# Fitting a minibinder to a Leptospira MarR family protein

A surface that mixes nonpolar and charged groups poses a double problem: a binder must cover the greasy side chains without burying nearby charges that have no partner. The site on this MarR family protein from Leptospira was such a surface, largely helical, with leucine, phenylalanine and methionine lying among acidic and basic residues.

Target sequence: MKPEYVIHLLSRTRDRIQKHLSEEFLKQGIQDLVPAHGGVLFVLGKEGPLTMSELAKLLDRTNSTVTALLDKMEDYDYIKRSKPYEDERVTSAELTEKGKQTLEKVQRASKATLTKLSQNLEPGEKEEFMRILSKIHSSFDP

The binder had 64 residues arranged in three helices.

Starting sequence: MTPAERLKEYIRLAKELFEGAKGISEGFREEFAKLADKALASIDAGAEESEAVTEAAFFPLFRL

Predicted structure:
């Protein structure tokens, strides 16, 4: 198989996994969030209240991306933000009760997606795929 | 190789991948390493389907 077909298949596969996770969100009744919001729910659930800067670092996202995620999540009451000082640079986010309940639904959606990802794989194939991908990934190290 | 040994190898490979990933924030790498270490300890204790193993599998999914 020519290398260009592998690249297309990898890209297509990533898109299908992302689409499936979004569909699982809908099945759980999460109509106003996308998978990226799942990361915010997860880390706030694990770590408690976090600043926007801490969220960006933990999620490997830009500050502007995190701001957009938090704006929407606050609008729909998944999180609440506070500014303990008038200085606008200090903002902390934490889950509301709705956010905590939604995290449980996100975890179910994530489990369903991971099950689907592996359902056609034979024993050992996940590990071999990871090993091959790691070798390819390392070819692009600086 | 037993199923538990394969799962540990998978988690160890993922941990190595993220530790070496230059395009991923240090915070993300550190958080994943914590989850991976907790999952590995859980498997050593015989709890291959623990919450810790599940959480280590979920965390990278949200970066898609």
């Amino acid at each position: 198989m020519k290398p260009e077909y592998v690249i297309h298949l990898l890209s297509r596969t990533r898109d299908r996994i992302q689409k499936h996770l979004s569909e699982e969100f809908l099945k759980q009744g999460i109509q106003d969030l996308v998978p990226a919001h799942g990361g915010v729910l997860f880390v706030l659930g694990k770590e408690g209240p976090l600043t926007m800067s801490e969220l960006a670092k933990l999620l490997d996202r830009t500050n502007s991306t995190v701001t957009a995620l938090l704006d929407k999540m606050e609008d729909y009451d998944y999180i609440k933000r506070s500014k303990p000082y008038e200085d606008e640079r200090v903002t902390s986010a934490e889950l509301t009760e709705k956010g905590k309940q939604t995290l449980e639904k996100v975890q179910r959606a994530s489990k369903a997606t991971l099950t689907k990802l592996s359902q056609n794989l034979e024993p050992g194939e996940k590990e071999e795929f990871m090993r091959i991908l790691s070798k390819i990934h390392s070819s692009f190290d600086p | 190789m037993t199923p538990a040994e394969r799962l540990k190898e998978y988690i160890r490979l993922a941990k190595e991948l993220f530790e070496g990933a230059k395009g991923i924030s240090e915070g993300f790498r550190e958080e994943f390493a914590k989850l991976a270490d907790k999952a590995l300890a859980s498997i050593d204790a015989g709890a291959e389907e623990s919450e810790a193993v599940t959480e280590a599998a979920f965390f990278p999914l949200f970066r898609l």

All structures and binding effects described here were computed, and none was measured. Each variant was compared with the parent sequence, meaning the best design up to that point.

## E55W

With E55W in place, binding was predicted to be far poorer. Glu55, in binder helix 3, had lain against target Phe42 and formed a salt bridge with target Lys46. The variant could not be placed reliably on the target. Tryptophan removed the charge and added a bulky ring, and either change may have been responsible.

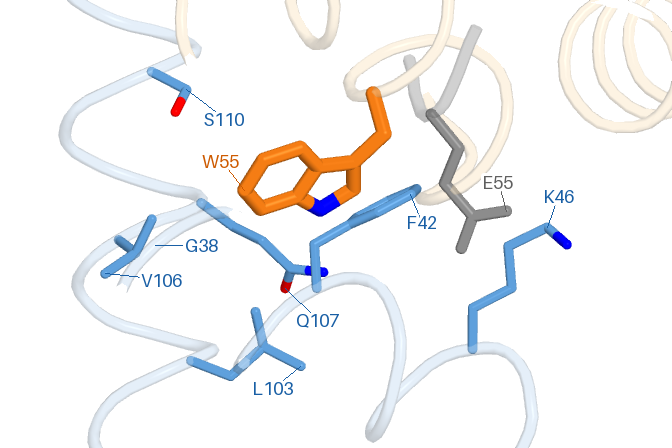
E55W beside target Phe42, Lys46 and Gln107, with the old side chain in gray, the new one in orange and target residues in blue. The close-ups each come from a single predicted structure, whose polar contacts are dashed; only those that persist from model to model count as bonds in the text.

## L64S

The mutation L64S registered a steep fall in predicted affinity. The binder's terminal Leu64 had rested on target Ile17 while its backbone hydrogen-bonded to target Gln18. No dependable bound arrangement emerged with serine. Since serine offers the same backbone groups, the missing nonpolar side chain was the likelier cause.

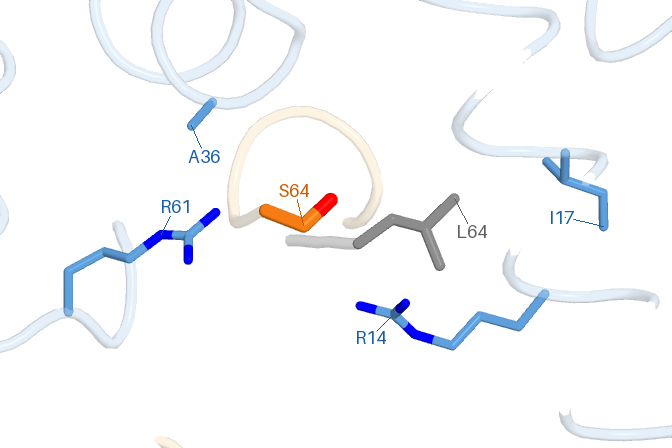
L64S, superimposed on the parent's pose, near target Arg14, Ile17, Ala36 and Arg61.

## L61G

L61G was expected to leave the binder holding the target far less tightly. Leu61, in binder helix 3, had contacted target Ser110 and Leu114, and without it the binding geometry became uncertain. Glycine has no side chain to fill that space and also tends to destabilize helices, so both packing and local structure may have suffered.

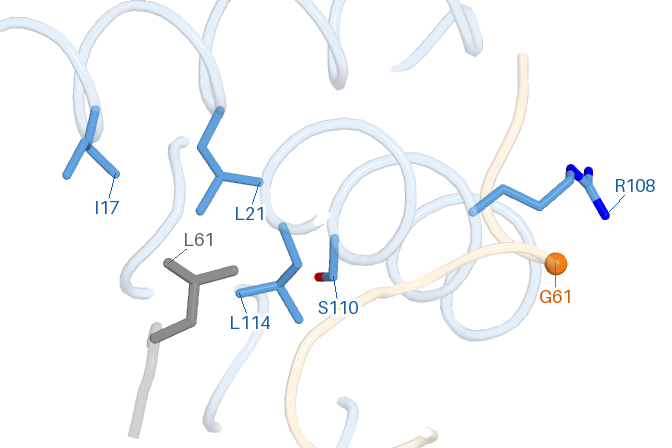
L61G, superimposed on the parent's pose, near target Leu21, Ser110 and Leu114.

## E55D

Compared with the parent sequence, E55D was predicted to enhance affinity, and it was carried forward. Binder Asp55 kept both the contact with target Phe42 and the salt bridge to target Lys46, while several contacts shifted elsewhere. The unchanged partners did not explain the gain. Taken with E55W, however, the result suggested that a compact acid suited this position, perhaps because a shorter side chain gives up less freedom on pairing.

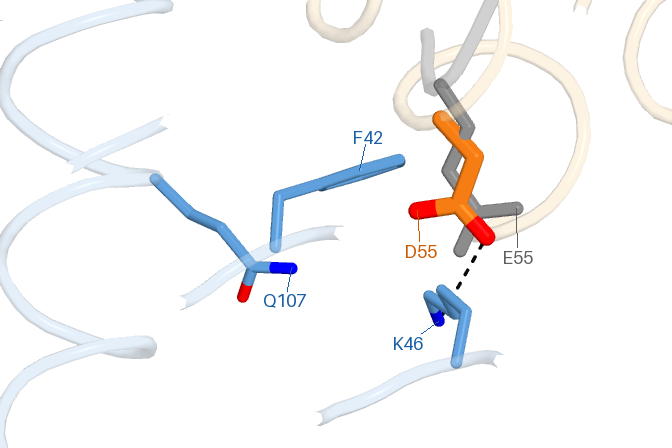
E55D with target Phe42, Lys46 and Gln107.

## G23E

G23E pushed modelled binding upward and joined E55D in the parent sequence. Gly23, in the loop after binder helix 1, had only grazed target Asp60 and His137. Glutamate reached far enough to hydrogen-bond to that histidine, and neighboring binder Ile24 came against target Asp60. These additions plausibly outweighed the packing lost elsewhere, including that of binder Leu13 on target Arg131.

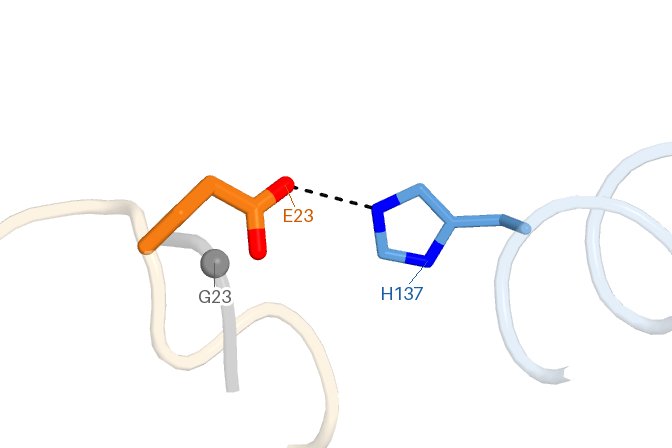
G23E with target His137.

## R6S

For this binder, R6S greatly hindered predicted binding. Arg6, in binder helix 1, had stretched along target Pro123 and Glu127. Serine hydrogen-bonded to the glutamate but no longer reached the proline. Farther away, binder Leu61 lost target Leu114, and binder Arg63 lost its hydrogen bond to the backbone of target Asp60. The new polar contact apparently could not compensate for the reach of a larger side chain.

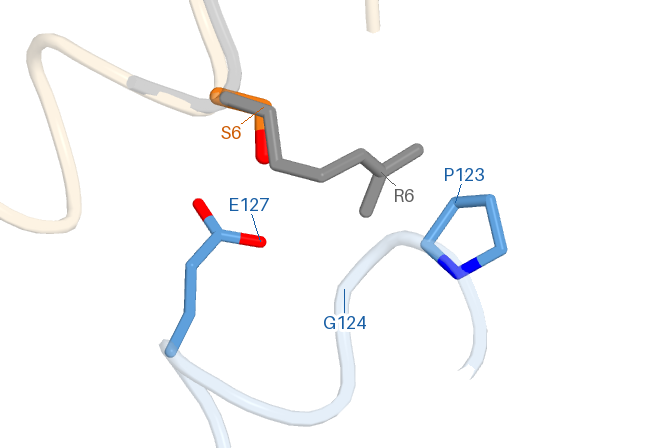
R6S with target Pro123, Gly124 and Glu127.

## R63I

When R63I was made, computed binding was much poorer. Arg63, in the binder's tail, had engaged target Asp60 through a salt bridge and a hydrogen bond to its backbone, despite lying near the positive target Arg61. The variant yielded no trustworthy complex. An isoleucine side chain can make neither polar interaction, which suggested that pairing with the aspartate mattered more than relieving repulsion between the arginines.

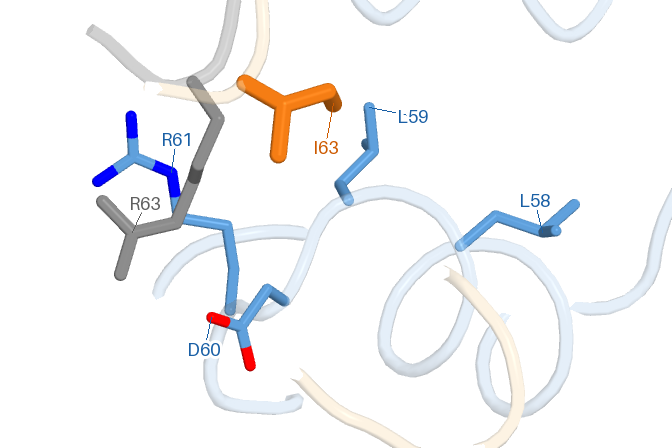
R63I with target Leu58, Leu59, Asp60 and Arg61.

## F58V

F58V registered a rise in predicted affinity and was retained. Phe58, in binder helix 3, had spread across target Gln107, Ser110, Lys111 and Leu114, whereas valine settled against target Phe42 and Ser110. In addition, binder Thr54 met target Lys111, and binder Asp55 gained a hydrogen bond to target Gln107. Removing the ring may have let the helix seat more closely, so that a smaller residue improved the fit of its neighbors.

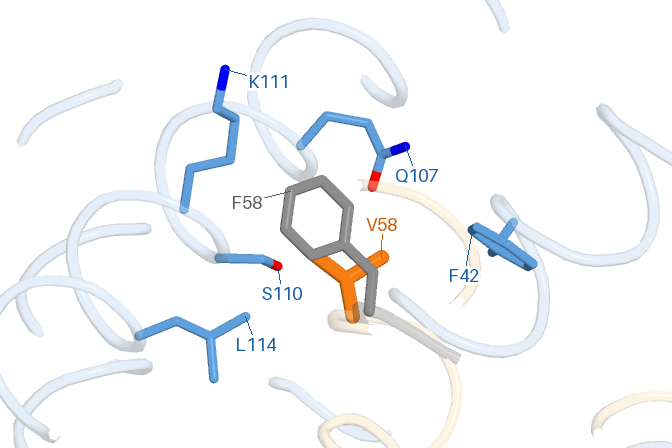
F58V with target Phe42, Gln107, Ser110, Lys111 and Leu114.

## E31T

E31T was expected to leave the binder attached about as tightly as before, and it was not adopted. Glu31, in binder helix 2, had leaned on target Leu58 while sitting near the like charge of target Glu47. Threonine removed that repulsion but scarcely reached the leucine. The benefit and the cost may have cancelled, or both may have been small.

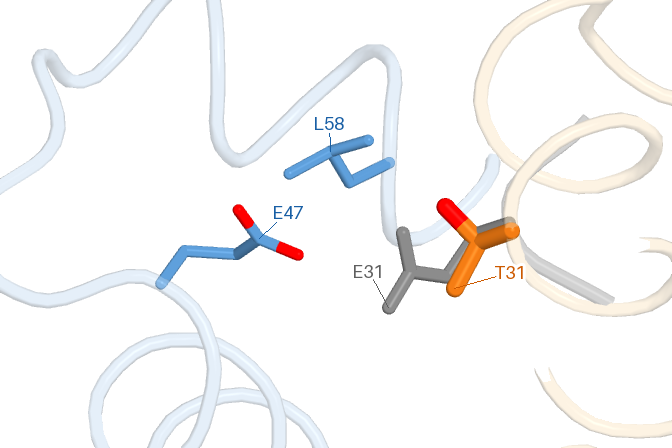
E31T with target Glu47 and Leu58.

## A14F

Relative to the parent sequence, A14F was predicted to reduce affinity sharply. Ala14, in binder helix 1, had made only glancing contact with target Met130. Phenylalanine packed against that methionine and the binder's tail gained contacts, although binder Leu17 lost target Ser134. These changes did not readily explain so large a penalty. One possibility was that the ring disturbed the seating of helix 1.

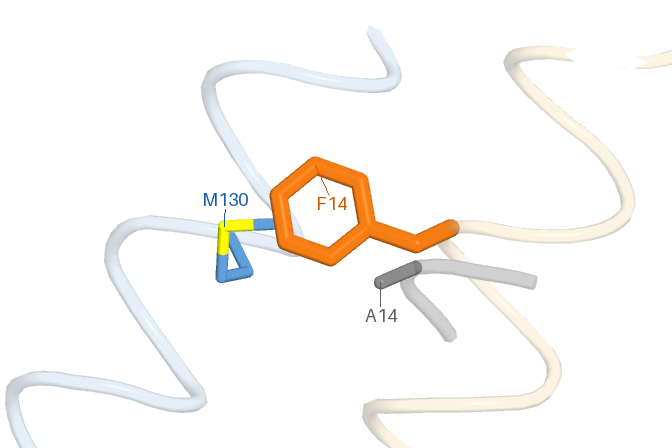
A14F with target Met130.

## L17F

L17F moved computed binding upward and became part of the parent sequence. Leu17, in binder helix 1, had touched target Ser134, and phenylalanine lay against target His137 instead. An aromatic ring can pack favorably with the flat imidazole of histidine, which may explain the gain. Phenylalanine thus had opposite effects at binder positions 14 and 17, about one helical turn apart.

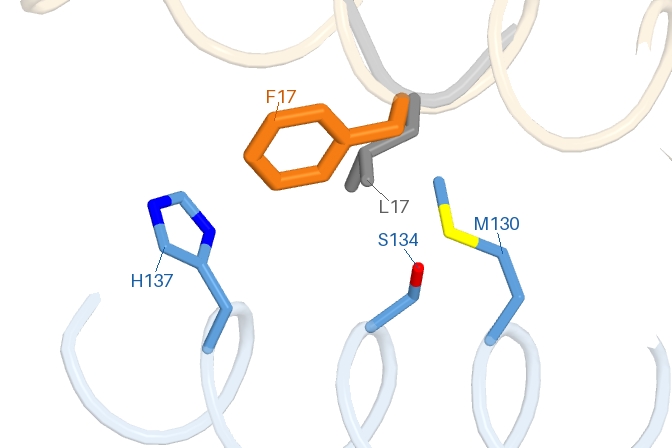
L17F with target Met130, Ser134 and His137.

## R6H

In this binder, R6H was modelled as roughly neutral for binding, and Arg6 stayed. Histidine preserved the packing against target Pro123 and Glu127 and added a hydrogen bond to the latter. Serine had also bonded to that glutamate yet fared badly. The comparison suggested that reaching the proline mattered more than making the hydrogen bond or keeping arginine's full charge.

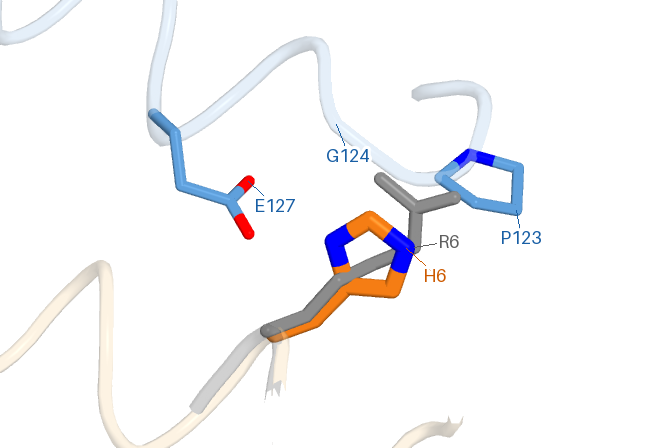
R6H with target Pro123, Gly124 and Glu127.

## E51D

With E51D, predicted binding was comparable, and the parent sequence was kept. Glu51, in binder helix 3, had formed a salt bridge with target Lys46, but the shorter aspartate made no lasting contact. That bridge seemed dispensable, possibly because binder Asp55 already paired with the same lysine.

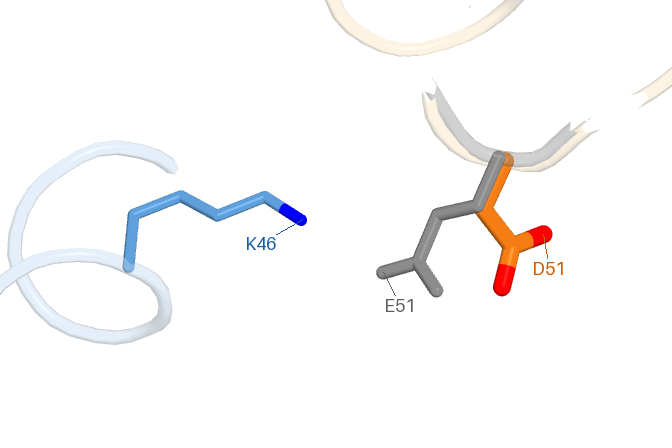
E51D with target Lys46.

## K34Q

K34Q registered essentially no change in predicted affinity and was not carried forward. Lys34, in binder helix 2, had formed a salt bridge with target Glu47, whereas glutamine found no stable partner on the target. Ion pairs open to solvent often contribute little, because water stabilizes the separated charges well, and this may have been such a pair.

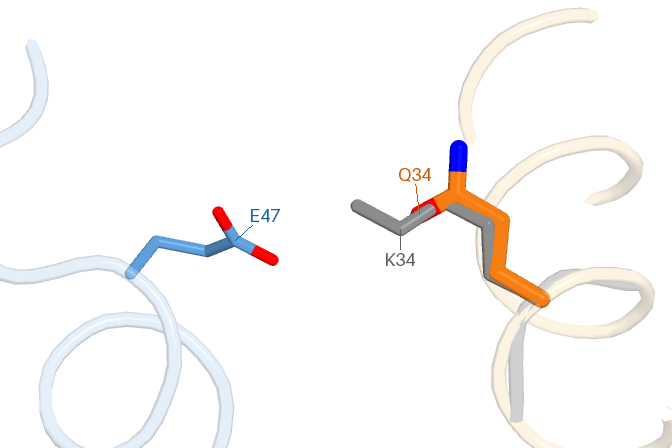
K34Q with target Glu47.

## T54S

T54S was expected to leave binding about as tight, so threonine remained. Thr54, in binder helix 3, had rested against target Lys111. Serine, which lacks threonine's methyl group, only brushed target Gln107 and Lys111. The packing supplied by that methyl therefore appeared to be of little value.

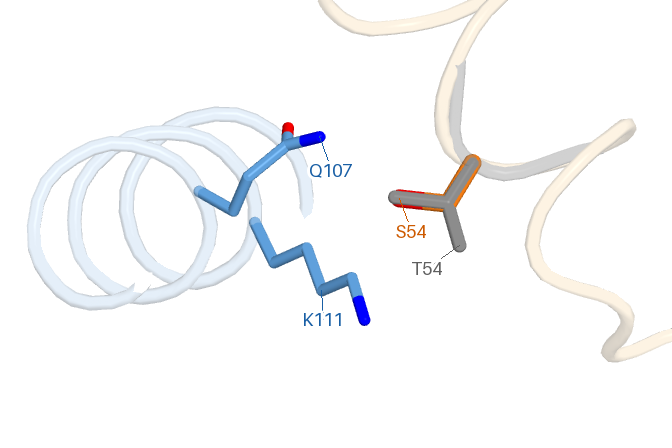
T54S with target Gln107 and Lys111.

## F62Y

Against the parent sequence, F62Y was predicted to preserve affinity, and it was not adopted. Phe62, in binder helix 3, had covered target Gly38, Gly39, Phe42 and Val106, where the glycines left room for a ring. Tyrosine kept these contacts and the backbone hydrogen bond to target Arg61, while adding hydrogen bonds to target Gln107 and Ser110. The new bonds may only have repaid the cost of taking the hydroxyl out of water.

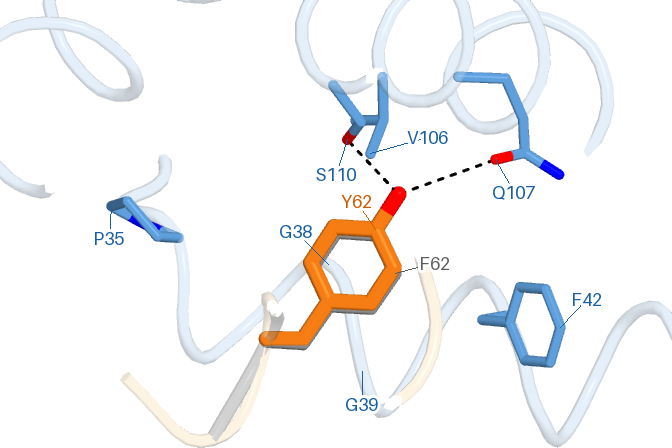
F62Y with target Gly38, Gly39, Phe42, Val106, Gln107 and Ser110.

## L35K

L35K pushed modelled binding downward. Leu35, in binder helix 2, had packed against target Phe42. Lysine still touched the ring, but binder Asp55 lost its packing on target Lys46 and its hydrogen bond to target Gln107. A charge was probably less suitable than leucine beside this nonpolar patch, and it may have disturbed the nearby polar contacts.

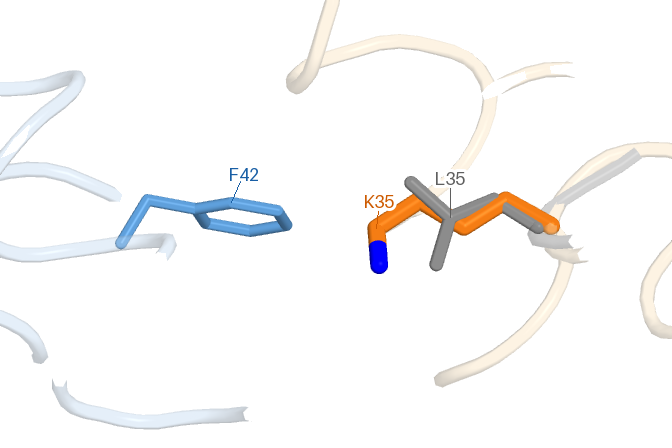
L35K with target Phe42.

## F28W

For this binder, F28W was computed to be about neutral for binding, and phenylalanine was kept. Phe28, in binder helix 2, had lain across target Leu58, Leu59 and Asp60, with a hydrogen bond between its backbone and that of target Lys57. Tryptophan maintained all of these, with some packing gained and some lost elsewhere. The site evidently had room for a larger aromatic group.

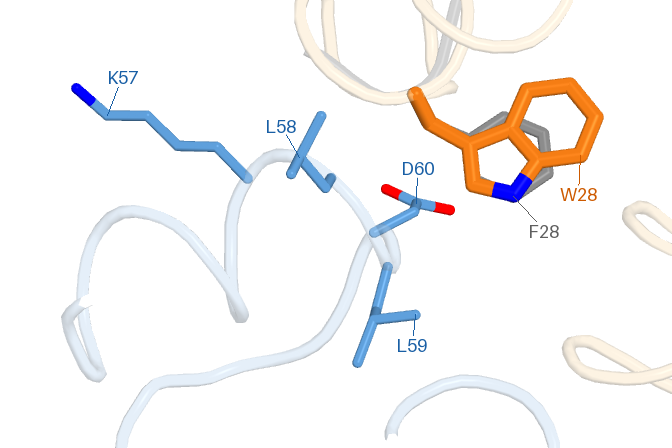
F28W with target Lys57, Leu58, Leu59 and Asp60.

## F28L

When F28L was introduced, predicted binding was far poorer. Binder Leu28 retained the backbone hydrogen bond to target Lys57 and the packing on target Leu59 and Asp60, but it lost target Leu58. Since phenylalanine and tryptophan both spanned the whole patch, the position seemed to require a broad ring, with hydrophobicity alone being insufficient.

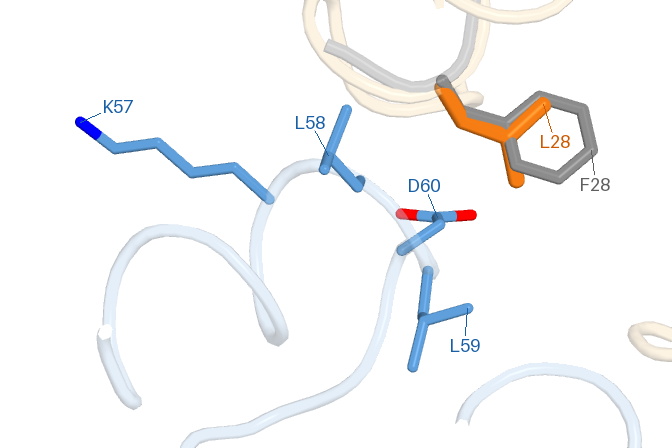
F28L with target Lys57, Leu58, Leu59 and Asp60.

## L17F+G23E+E55D+F58V

The best design of the series carried L17F+G23E+E55D+F58V. It was predicted to bind far better than the starting sequence, and its interface was modelled with confidence.

Final sequence: MTPAERLKEYIRLAKEFFEGAKEISEGFREEFAKLADKALASIDAGAEESEAVTDAAVFPLFRL

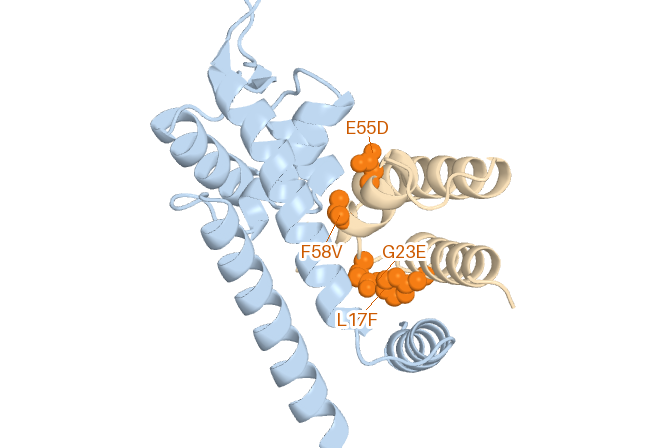
The whole final complex, with the target in pale blue, the binder in pale orange and the side chains that differ from the start as orange spheres.

The predictions favored a binder with substantial side chains at a few sensitive positions. These were an aromatic residue at 28 across target Leu58 to Asp60, leucine at 35 against target Phe42, leucine at 61 against target Ser110 and Leu114, and leucine at 64 against target Ile17. Binder position 6 needed to reach target Pro123, as arginine and histidine did. Phenylalanine was preferred to leucine at 17, beside target His137, and either phenylalanine or tyrosine served at 62, over target Gly38 and Gly39.

The favored polar residues on the binder were Arg63 for target Asp60, Asp55 for target Lys46 and Gln107, and Glu23 for target His137. Binder positions 31, 34, 51 and 54 tolerated the polar replacements tried, even when a salt bridge was lost.

Elsewhere the predictions favored restraint in size, with alanine at binder position 14 and valine at 58 both preferred to phenylalanine. The changes to avoid were large rings at 14 and 55, lysine at 35, removal of the arginine at 63, and trimming the side chains at 6, 28, 61 or 64 until they no longer spanned their patches of the target.